# Design review: an antibody Fv against a DUF4242 domain-containing protein

The target is a DUF4242 domain-containing protein from Ignavibacteria.

Target sequence: MFISVKHDISNPQEFWSIAEKAIPNLPAGVKLHSSFPTSDMGTAFCLWEVESLDGFKDYLESATGHVSKNNYYVIDEKVAIGLPK

Starting Fv, numbered sequentially along each chain: VH: EVQLVESGGVLVKPGGSLKLSCAASGFTIDKYSMSWVRQTPEKRLEWVATINAFVSLAYYTDDVKGRFTVSRDNARNNLFLQMSHLRSEDTGIYYCSRNDRATGRTFWGRGTTLTVSS VL: DIQMTQSPTSLSVSVGETVTITCRISENTDDDVAWYQQKEGKSPQLLVYAADNLEDGVPSRFSGSGSGTQYSLKINSLQSEDFGNYYCQHDHYGTWTFGGGTKVEIK

Folding the sequences together gives this model.
Amino acid sequence: MFISVKHDISNPQEFWSIAEKAIPNLPAGVKLHSSFPTSDMGTAFCLWEVESLDGFKDYLESATGHVSKNNYYVIDEKVAIGLPK
Amino acid sequence: EVQLVESGGVLVKPGGSLKLSCAASGFTIDKYSMSWVRQTPEKRLEWVATINAFVSLAYYTDDVKGRFTVSRDNARNNLFLQMSHLRSEDTGIYYCSRNDRATGRTFWGRGTTLTVSS
Amino acid sequence: DIQMTQSPTSLSVSVGETVTITCRISENTDDDVAWYQQKEGKSPQLLVYAADNLEDGVPSRFSGSGSGTQYSLKINSLQSEDFGNYYCQHDHYGTWTFGGGTKVEIK
């Protein structure tokens, strides 16, 4: 399933350092397809492909919840344009 | 093979400016955090600056803030350190480092020597 | 600011002795501590990363340990090629701190 996440980043230095450490070592069944940081580095829009929403939320909140507020949006794959294959 | 080659270190008078370069090969620098580290004549290692892998965030040691700027040219695979208002305390060997922050492993260049003296 | 205190500052030891170098970090952070060896005229060489992982090609007589605020590098059965300077380093979200260094001299 595809999940769009908006990160409202409270500590950019810590958040992006965590991302650098985590992205090469993502759990099985979690893929990051796109990451779109805003130019001030205070917000990022990311597209994820995951097997379980609840498992993914637990992972992402454990990793980044202390330095970002994460909003999760389940993508309607039937009508989405530009999803990775 | 992975290589980092620093260049541009010379003798400069106090108050001068200089740009150091670090040419990378065998990997793409946009995948890694990159750092500058200097070694003083007393053999102390001093971190100077880091630029983040994914975004253009840069961090500096306090005594170089406002004087030094780290940047990279991803198309040419080069890291830079722009230095101004140089002081004798900036004298040292400047190394660039590729940082694999997922593992904690680092890879260092050979260094380039900067001397700031009258 | 994070500070690292490395001890001892210097050692004079014989081949075959066991050496332990310690670093204390002023704040409890993750275990992203590295150890480097530097021989005269060379750049620093990574020995240990992430506190206790030995870099490829580094002899097994080297080991790292520690967590929290205290870390150690151990050299079992020191060899003549092990003389030089040793440094600990911590990476705190992209900002680095080095220990003051330890000079290891062979008797």

All structures and binding changes here come from a model's prediction of each variant's interface, and none is measured.

## The VH loops and the target's W16 and E20

Round 1 makes the replacements VH V55I + VH A102L. The valine rests against target W16, P37 and M41, and the alanine against P24. Computed binding goes down. The isoleucine keeps only W16 and the leucine shifts to target N25, so extra bulk at one or both sites may disturb the fit.

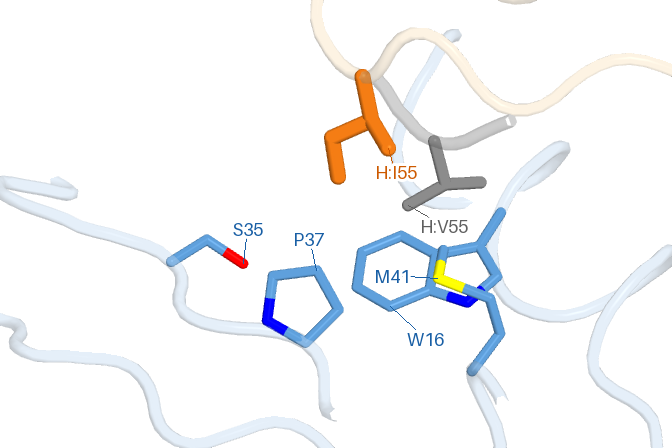
VH V55I beside target W16, P37 and M41, with the old side chain gray, the new one orange and target residues blue. The close-ups each come from a single predicted structure, whose polar contacts are dashed; a bond that most other predictions lack is treated as absent in the text.

Round 2 tries VH F54E + VL T95H on the starting design. The phenylalanine covers target A19, E20 and I23, while the threonine grazes Q13. The predicted effect is strongly negative, and the Fv cannot be placed reliably. One plausible cause is a carboxylate facing nonpolar side chains and the acidic E20.

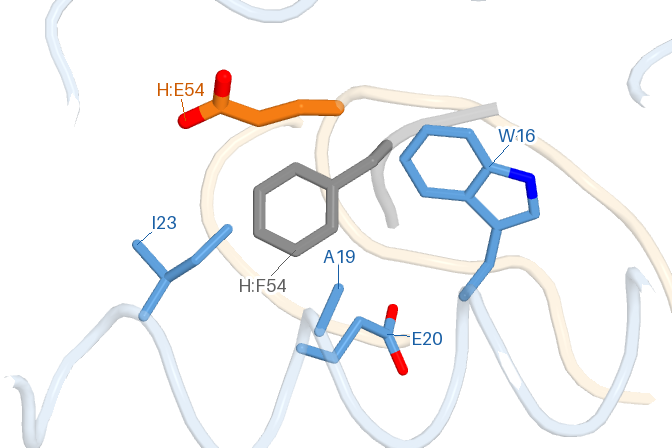
VH F54E with target W16, A19, E20 and I23.

Round 3 brings VH R101F + VL T95N. The arginine forms a salt bridge with target E20, hydrogen-bonds to S17 and lies against K21; the threonine skims Q13. This variant is expected to be a weaker binder. The asparagine gains a hydrogen bond to Q13, but the phenylalanine merely leans on E20. Losing the charge pair probably outweighs the gain.

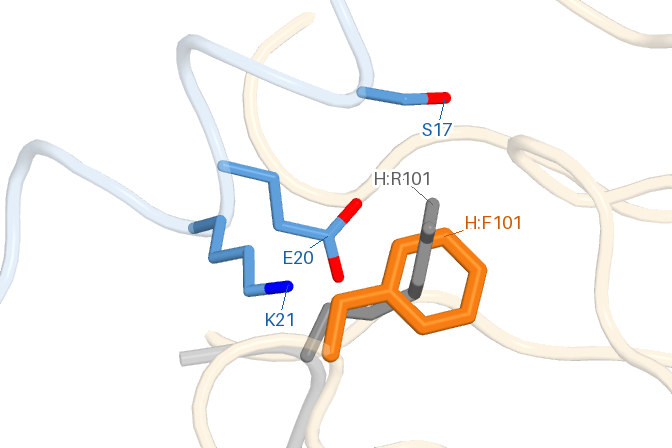
VH R101F with target S17, E20 and K21.

In round 4, VH S33R + VH Y59S replaces a serine hydrogen-bonded to target E20 and a tyrosine lying against Q13. Computed binding is about unchanged, and the starting design stays. VH R33 takes over the E20 salt bridge and S17 hydrogen bond from VH R101, while the new serine hardly reaches Q13. The arginines appear to trade roles with little net benefit.

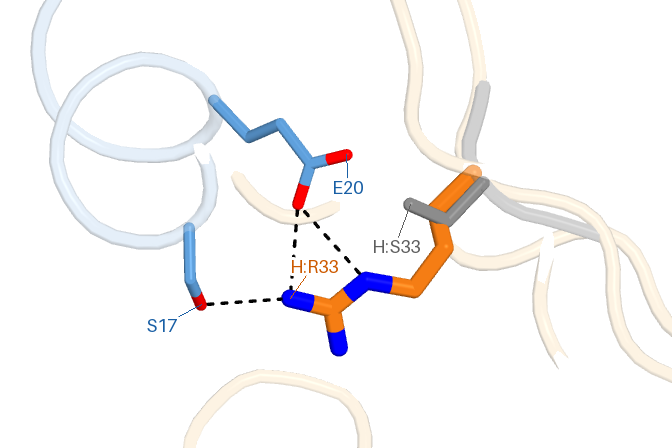
VH S33R with target S17 and E20.

Round 5 combines VH S33N + VH F54Y. The serine hydrogen-bonds to target E20, and the phenylalanine spans A19, E20 and I23. The pair is computed to be unfavorable. The asparagine still bonds to E20, but the tyrosine loses A19 and I23, suggesting that its hydroxyl suits this nonpolar patch poorly.

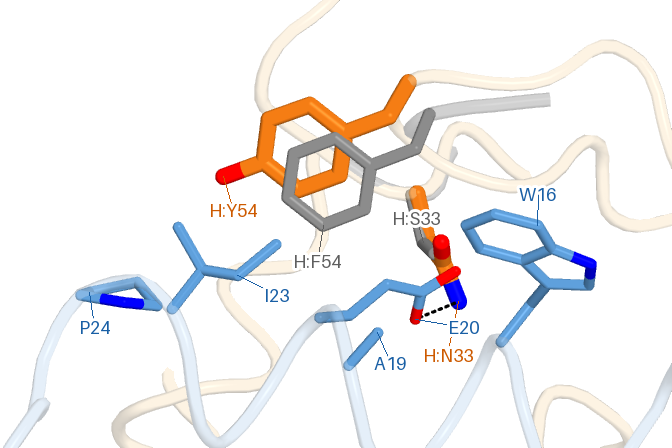
VH S33N + VH F54Y with target A19, E20 and I23.

## CDR-L3 and CDR-H2 along the target helix

Round 6 tests VH Y32M + VL Y93H. The VH tyrosine only brushes target E20. The VL tyrosine lies along Q13, E14 and S17, hydrogen-bonding to the first two. Computed binding goes up, and this becomes the best design so far.

The histidine covers the same residues but exchanges the E14 bond for one to S17, while the methionine makes no lasting contact. VH N52 gains a hydrogen bond to the target W16 backbone, and the VH A53 backbone gains one to E20. The smaller ring may let the helix settle against CDR-H2, though either replacement could be responsible.

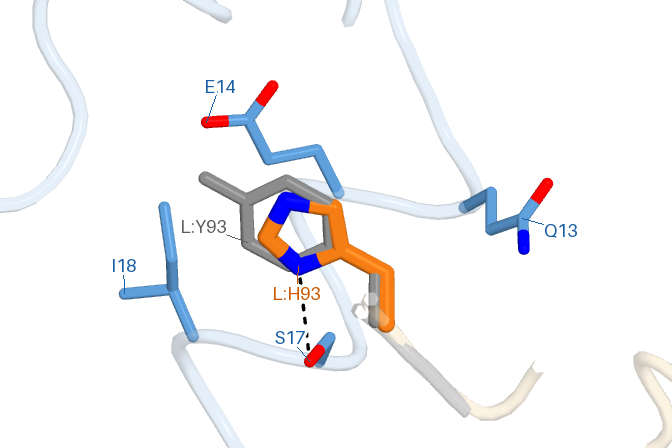
VL Y93H with target Q13, E14, S17 and I18.

Round 7 adds VH N52D + VL H92F to that design. The asparagine hydrogen-bonds to target E20 and the W16 backbone; the histidine is at the fringe of Q13. The predicted effect is negative. The aspartate loses both bonds, and the phenylalanine remains peripheral. Aspartate lacks the amide's hydrogen-bond donor and brings negative charge near E20, which likely explains the loss.

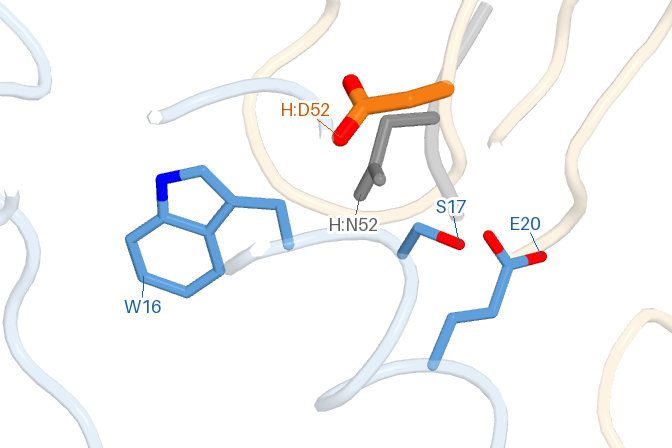
VH N52D with target W16, S17 and E20.

Round 8 introduces VH F54L + VL T95I. The phenylalanine sits on target A19, E20 and I23, and the threonine now hydrogen-bonds to Q13. The result is expected to be a stronger binder, and both replacements join those of round 6 in the best design so far.

The leucine trades I23 for W16, and the isoleucine rests against Q13. VH N52 also settles onto W16, and VH Y59 gains a hydrogen bond to target S17. Better nonpolar packing along the helix is a reasonable explanation, but the two contributions cannot be separated.

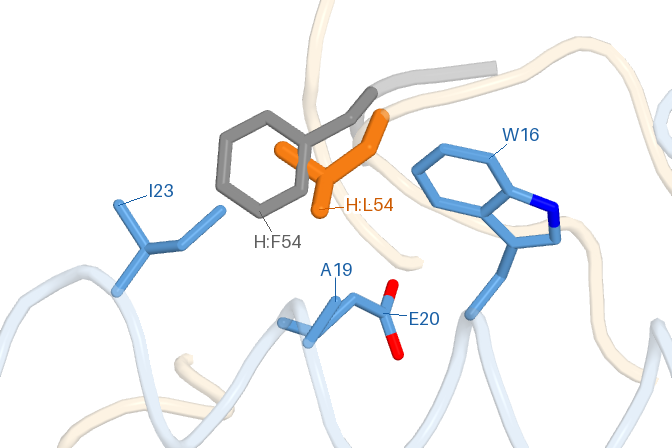
VH F54L with target W16, A19, E20 and I23.

## The target's M41 patch and its K21 to N25 edge

Round 9 applies VH S56T + VL D32S. The serine is marginal to target M41, whereas the aspartate forms a salt bridge with K21. Computed binding goes down. The threonine stays marginal and VL S32 loses hold of the target. VL D31 picks up a bridge to K21, apparently without making up the difference.

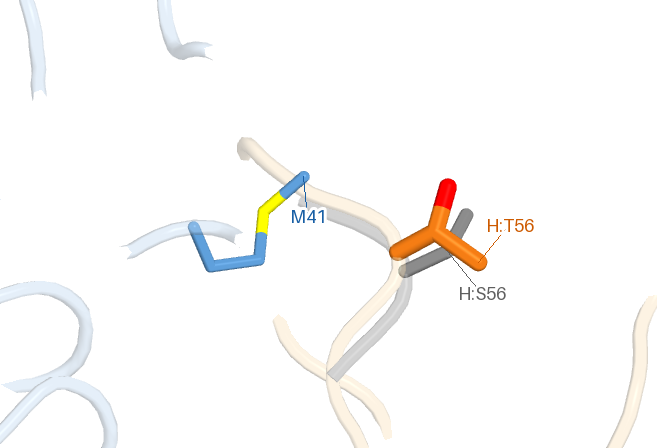
VH S56T with target M41.

Round 10 makes VH L57V + VH R101G. The leucine touches target P12, Q13 and M41, and the arginine engages E20 and the S17 backbone. Computed binding drops sharply, with no dependable structure for the complex. Glycine cannot supply the salt bridge, and valine may be too short to span the leucine's patch.

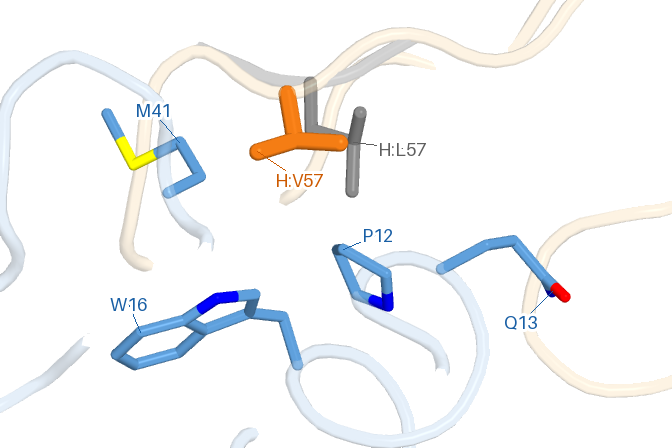
VH L57V with target P12, Q13, W16 and M41.

In round 11, VH V55Y + VL G94Y replaces the valine on target W16, P37 and M41 and a glycine just within reach of Q13 and S17. The pair is computed to be unfavorable. VH Y55 keeps the valine's partners and bonds to target S35, while VL Y94 bonds to E20 and the W16 backbone. VH N52 loses its hold on those same two residues, so the new VL ring may displace a more useful interaction.

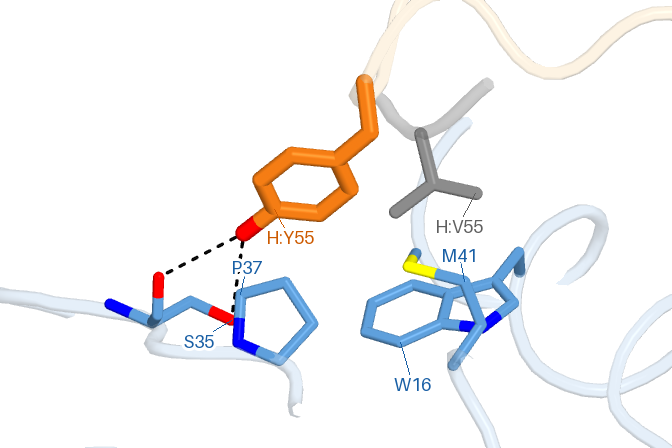
VH V55Y with target W16, S35, P37 and M41.

Round 12 tries VH Y59S + VH A102H. The tyrosine contacts target Q13 and bonds to S17; the alanine touches P24 and bonds through its backbone to N25. The predicted effect is strongly negative. The serine scarcely reaches Q13, and the histidine keeps only P24. VH Y59S was part of a neutral pair in round 4, so the cost may lie with the histidine or with the S17 bond that the tyrosine has since acquired.

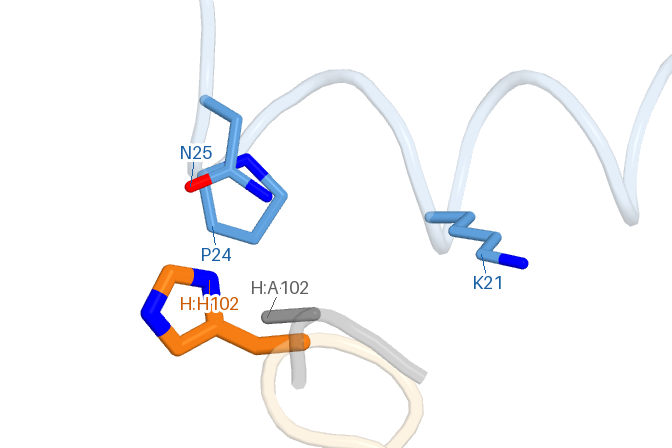
VH A102H with target K21, P24 and N25.

Round 13 uses VH S56V + VL D32N, revisiting the serine near target M41 and the aspartate paired with K21. This variant is expected to be a much weaker binder. The valine adds no real contact, the asparagine loses K21, and VH L57 slips off target P12 and Q13. As in round 9, the missing charge is a likely cause, but both rounds also put a branched residue at VH 56, which could distort the loop.

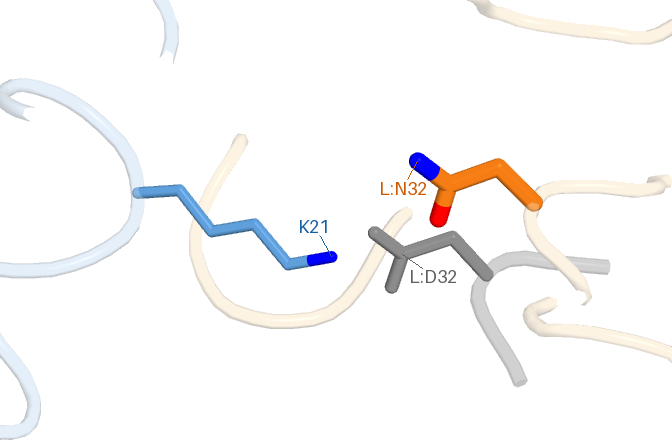
VL D32N with target K21.

## The helix face from W16 to I23

Round 14 pairs VH S56T + VH R101Q. The serine skirts target M41, and the arginine bridges to E20 and bonds to the S17 backbone. Computed binding goes down steeply. The threonine remains peripheral, while the glutamine hydrogen-bonds to E20 and touches K21. A neutral hydrogen bond seems a poor substitute for the charge pair.

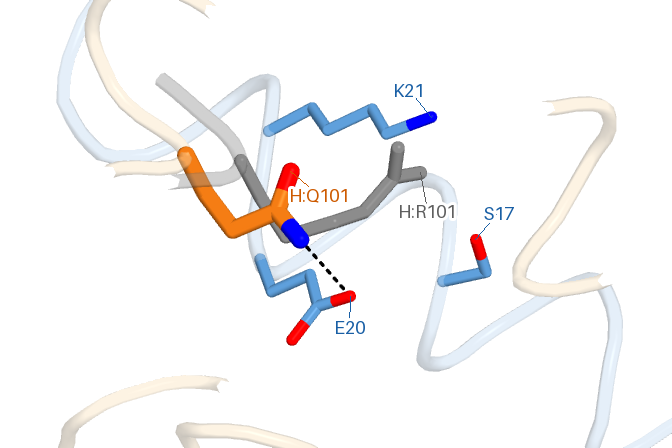
VH R101Q with target S17, E20 and K21.

Round 15 makes VH L54H + VH V55T. Both original residues touch target W16, the leucine also meeting A19 and E20, and the valine P37 and M41. The combination is computed to be highly unfavorable. No trustworthy pose emerges to explain why, but burying polar groups against this largely nonpolar surface is probably costly.

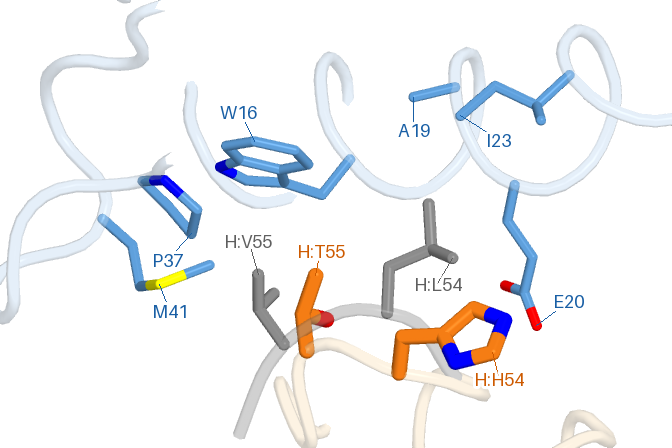
VH L54H + VH V55T with target W16, A19, E20, P37 and M41.

Round 16 tests VH S33A + VH R101Y. The serine now only grazes target E20, while the arginine holds E20 and the S17 backbone. The predicted effect is large and negative. The alanine's backbone bonds to E20, and the tyrosine lies over E20 and K21. As in round 3, an aromatic ring apparently cannot stand in for the positive charge.

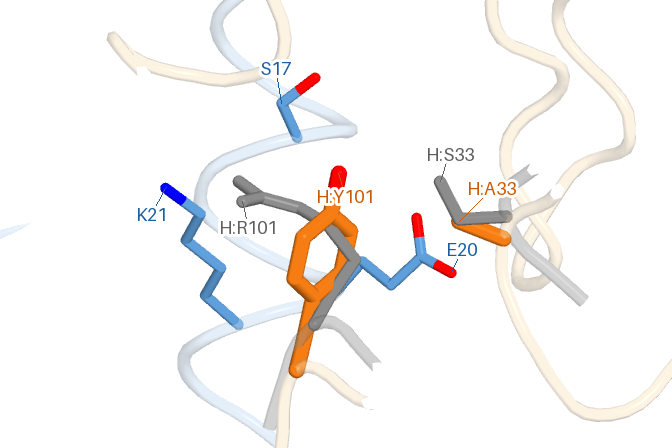
VH S33A + VH R101Y with target S17, E20 and K21.

In round 17, VH L54F + VL D32E changes the leucine on target W16, A19 and E20 and the aspartate bridged to K21. Computed binding falls a long way. The phenylalanine reaches I23 but leaves W16 and A19, while the glutamate keeps the bridge. Because charge is preserved, poorer fit at one or both positions is the likelier cause.

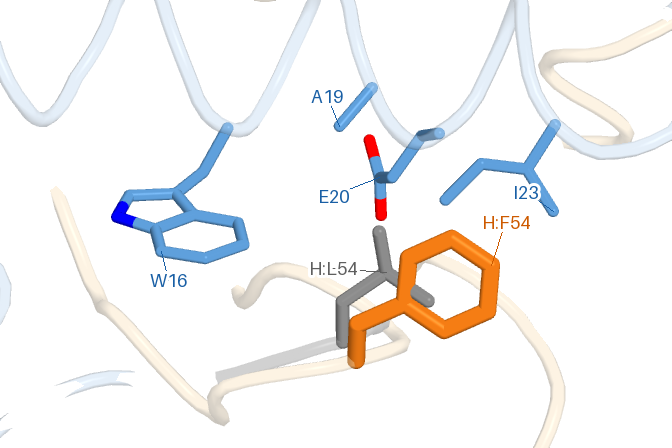
VH L54F with target W16, A19, E20 and I23.

Round 18 applies VH L54V + VH Y59P. The leucine meets target W16, A19 and E20, and the tyrosine meets Q13 and S17. A much weaker binder is predicted. The valine exchanges A19 for I23, and the proline keeps Q13 but loses the S17 bond. Proline also lacks a backbone NH and may upset the strand supporting CDR-H2.

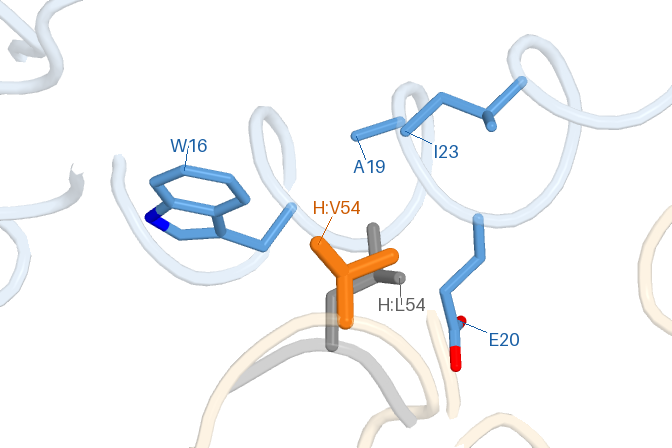
VH L54V with target W16, A19, E20 and I23.

## The whole interface

The best design overall comes from round 8 and carries VH Y32M + VH F54L + VL Y93H + VL T95I. It is expected to be a much stronger binder than the starting Fv, and its interface is modelled with moderate confidence.

Final Fv: VH: EVQLVESGGVLVKPGGSLKLSCAASGFTIDKMSMSWVRQTPEKRLEWVATINALVSLAYYTDDVKGRFTVSRDNARNNLFLQMSHLRSEDTGIYYCSRNDRATGRTFWGRGTTLTVSS VL: DIQMTQSPTSLSVSVGETVTITCRISENTDDDVAWYQQKEGKSPQLLVYAADNLEDGVPSRFSGSGSGTQYSLKINSLQSEDFGNYYCQHDHHGIWTFGGGTKVEIK

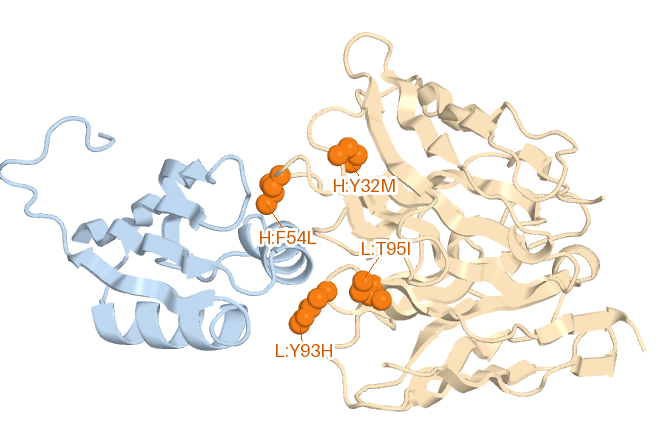
The final complex, with the target pale blue, the Fv pale orange and side chains that differ from the start as orange spheres.

The predictions favor complementary charges at two neighboring target residues: VH R101 against E20, and VL D30 and D32 against K21. Every variant that replaces VH R101 or VL D32 has lower computed binding, although each also carries a second replacement.

Around target W16, A19, P37 and M41, they favor compact aliphatic side chains, namely VH L54, V55 and L57, with the VH N52 amide bonding to the W16 backbone. Along target Q13 to I18, the favored set is VH Y59 and VL H93, rings that both pack and hydrogen-bond, beside the nonpolar VL I95. The small VH A102 appears to suit the target's P24 and N25 loop.

The same predictions argue against acids at VH 52 or 54, polar groups at VH 54 and 55, branching at VH 56, proline at VH 59, and added bulk at VH 55, VH 102 or VL 94, even where that bulk makes new contacts.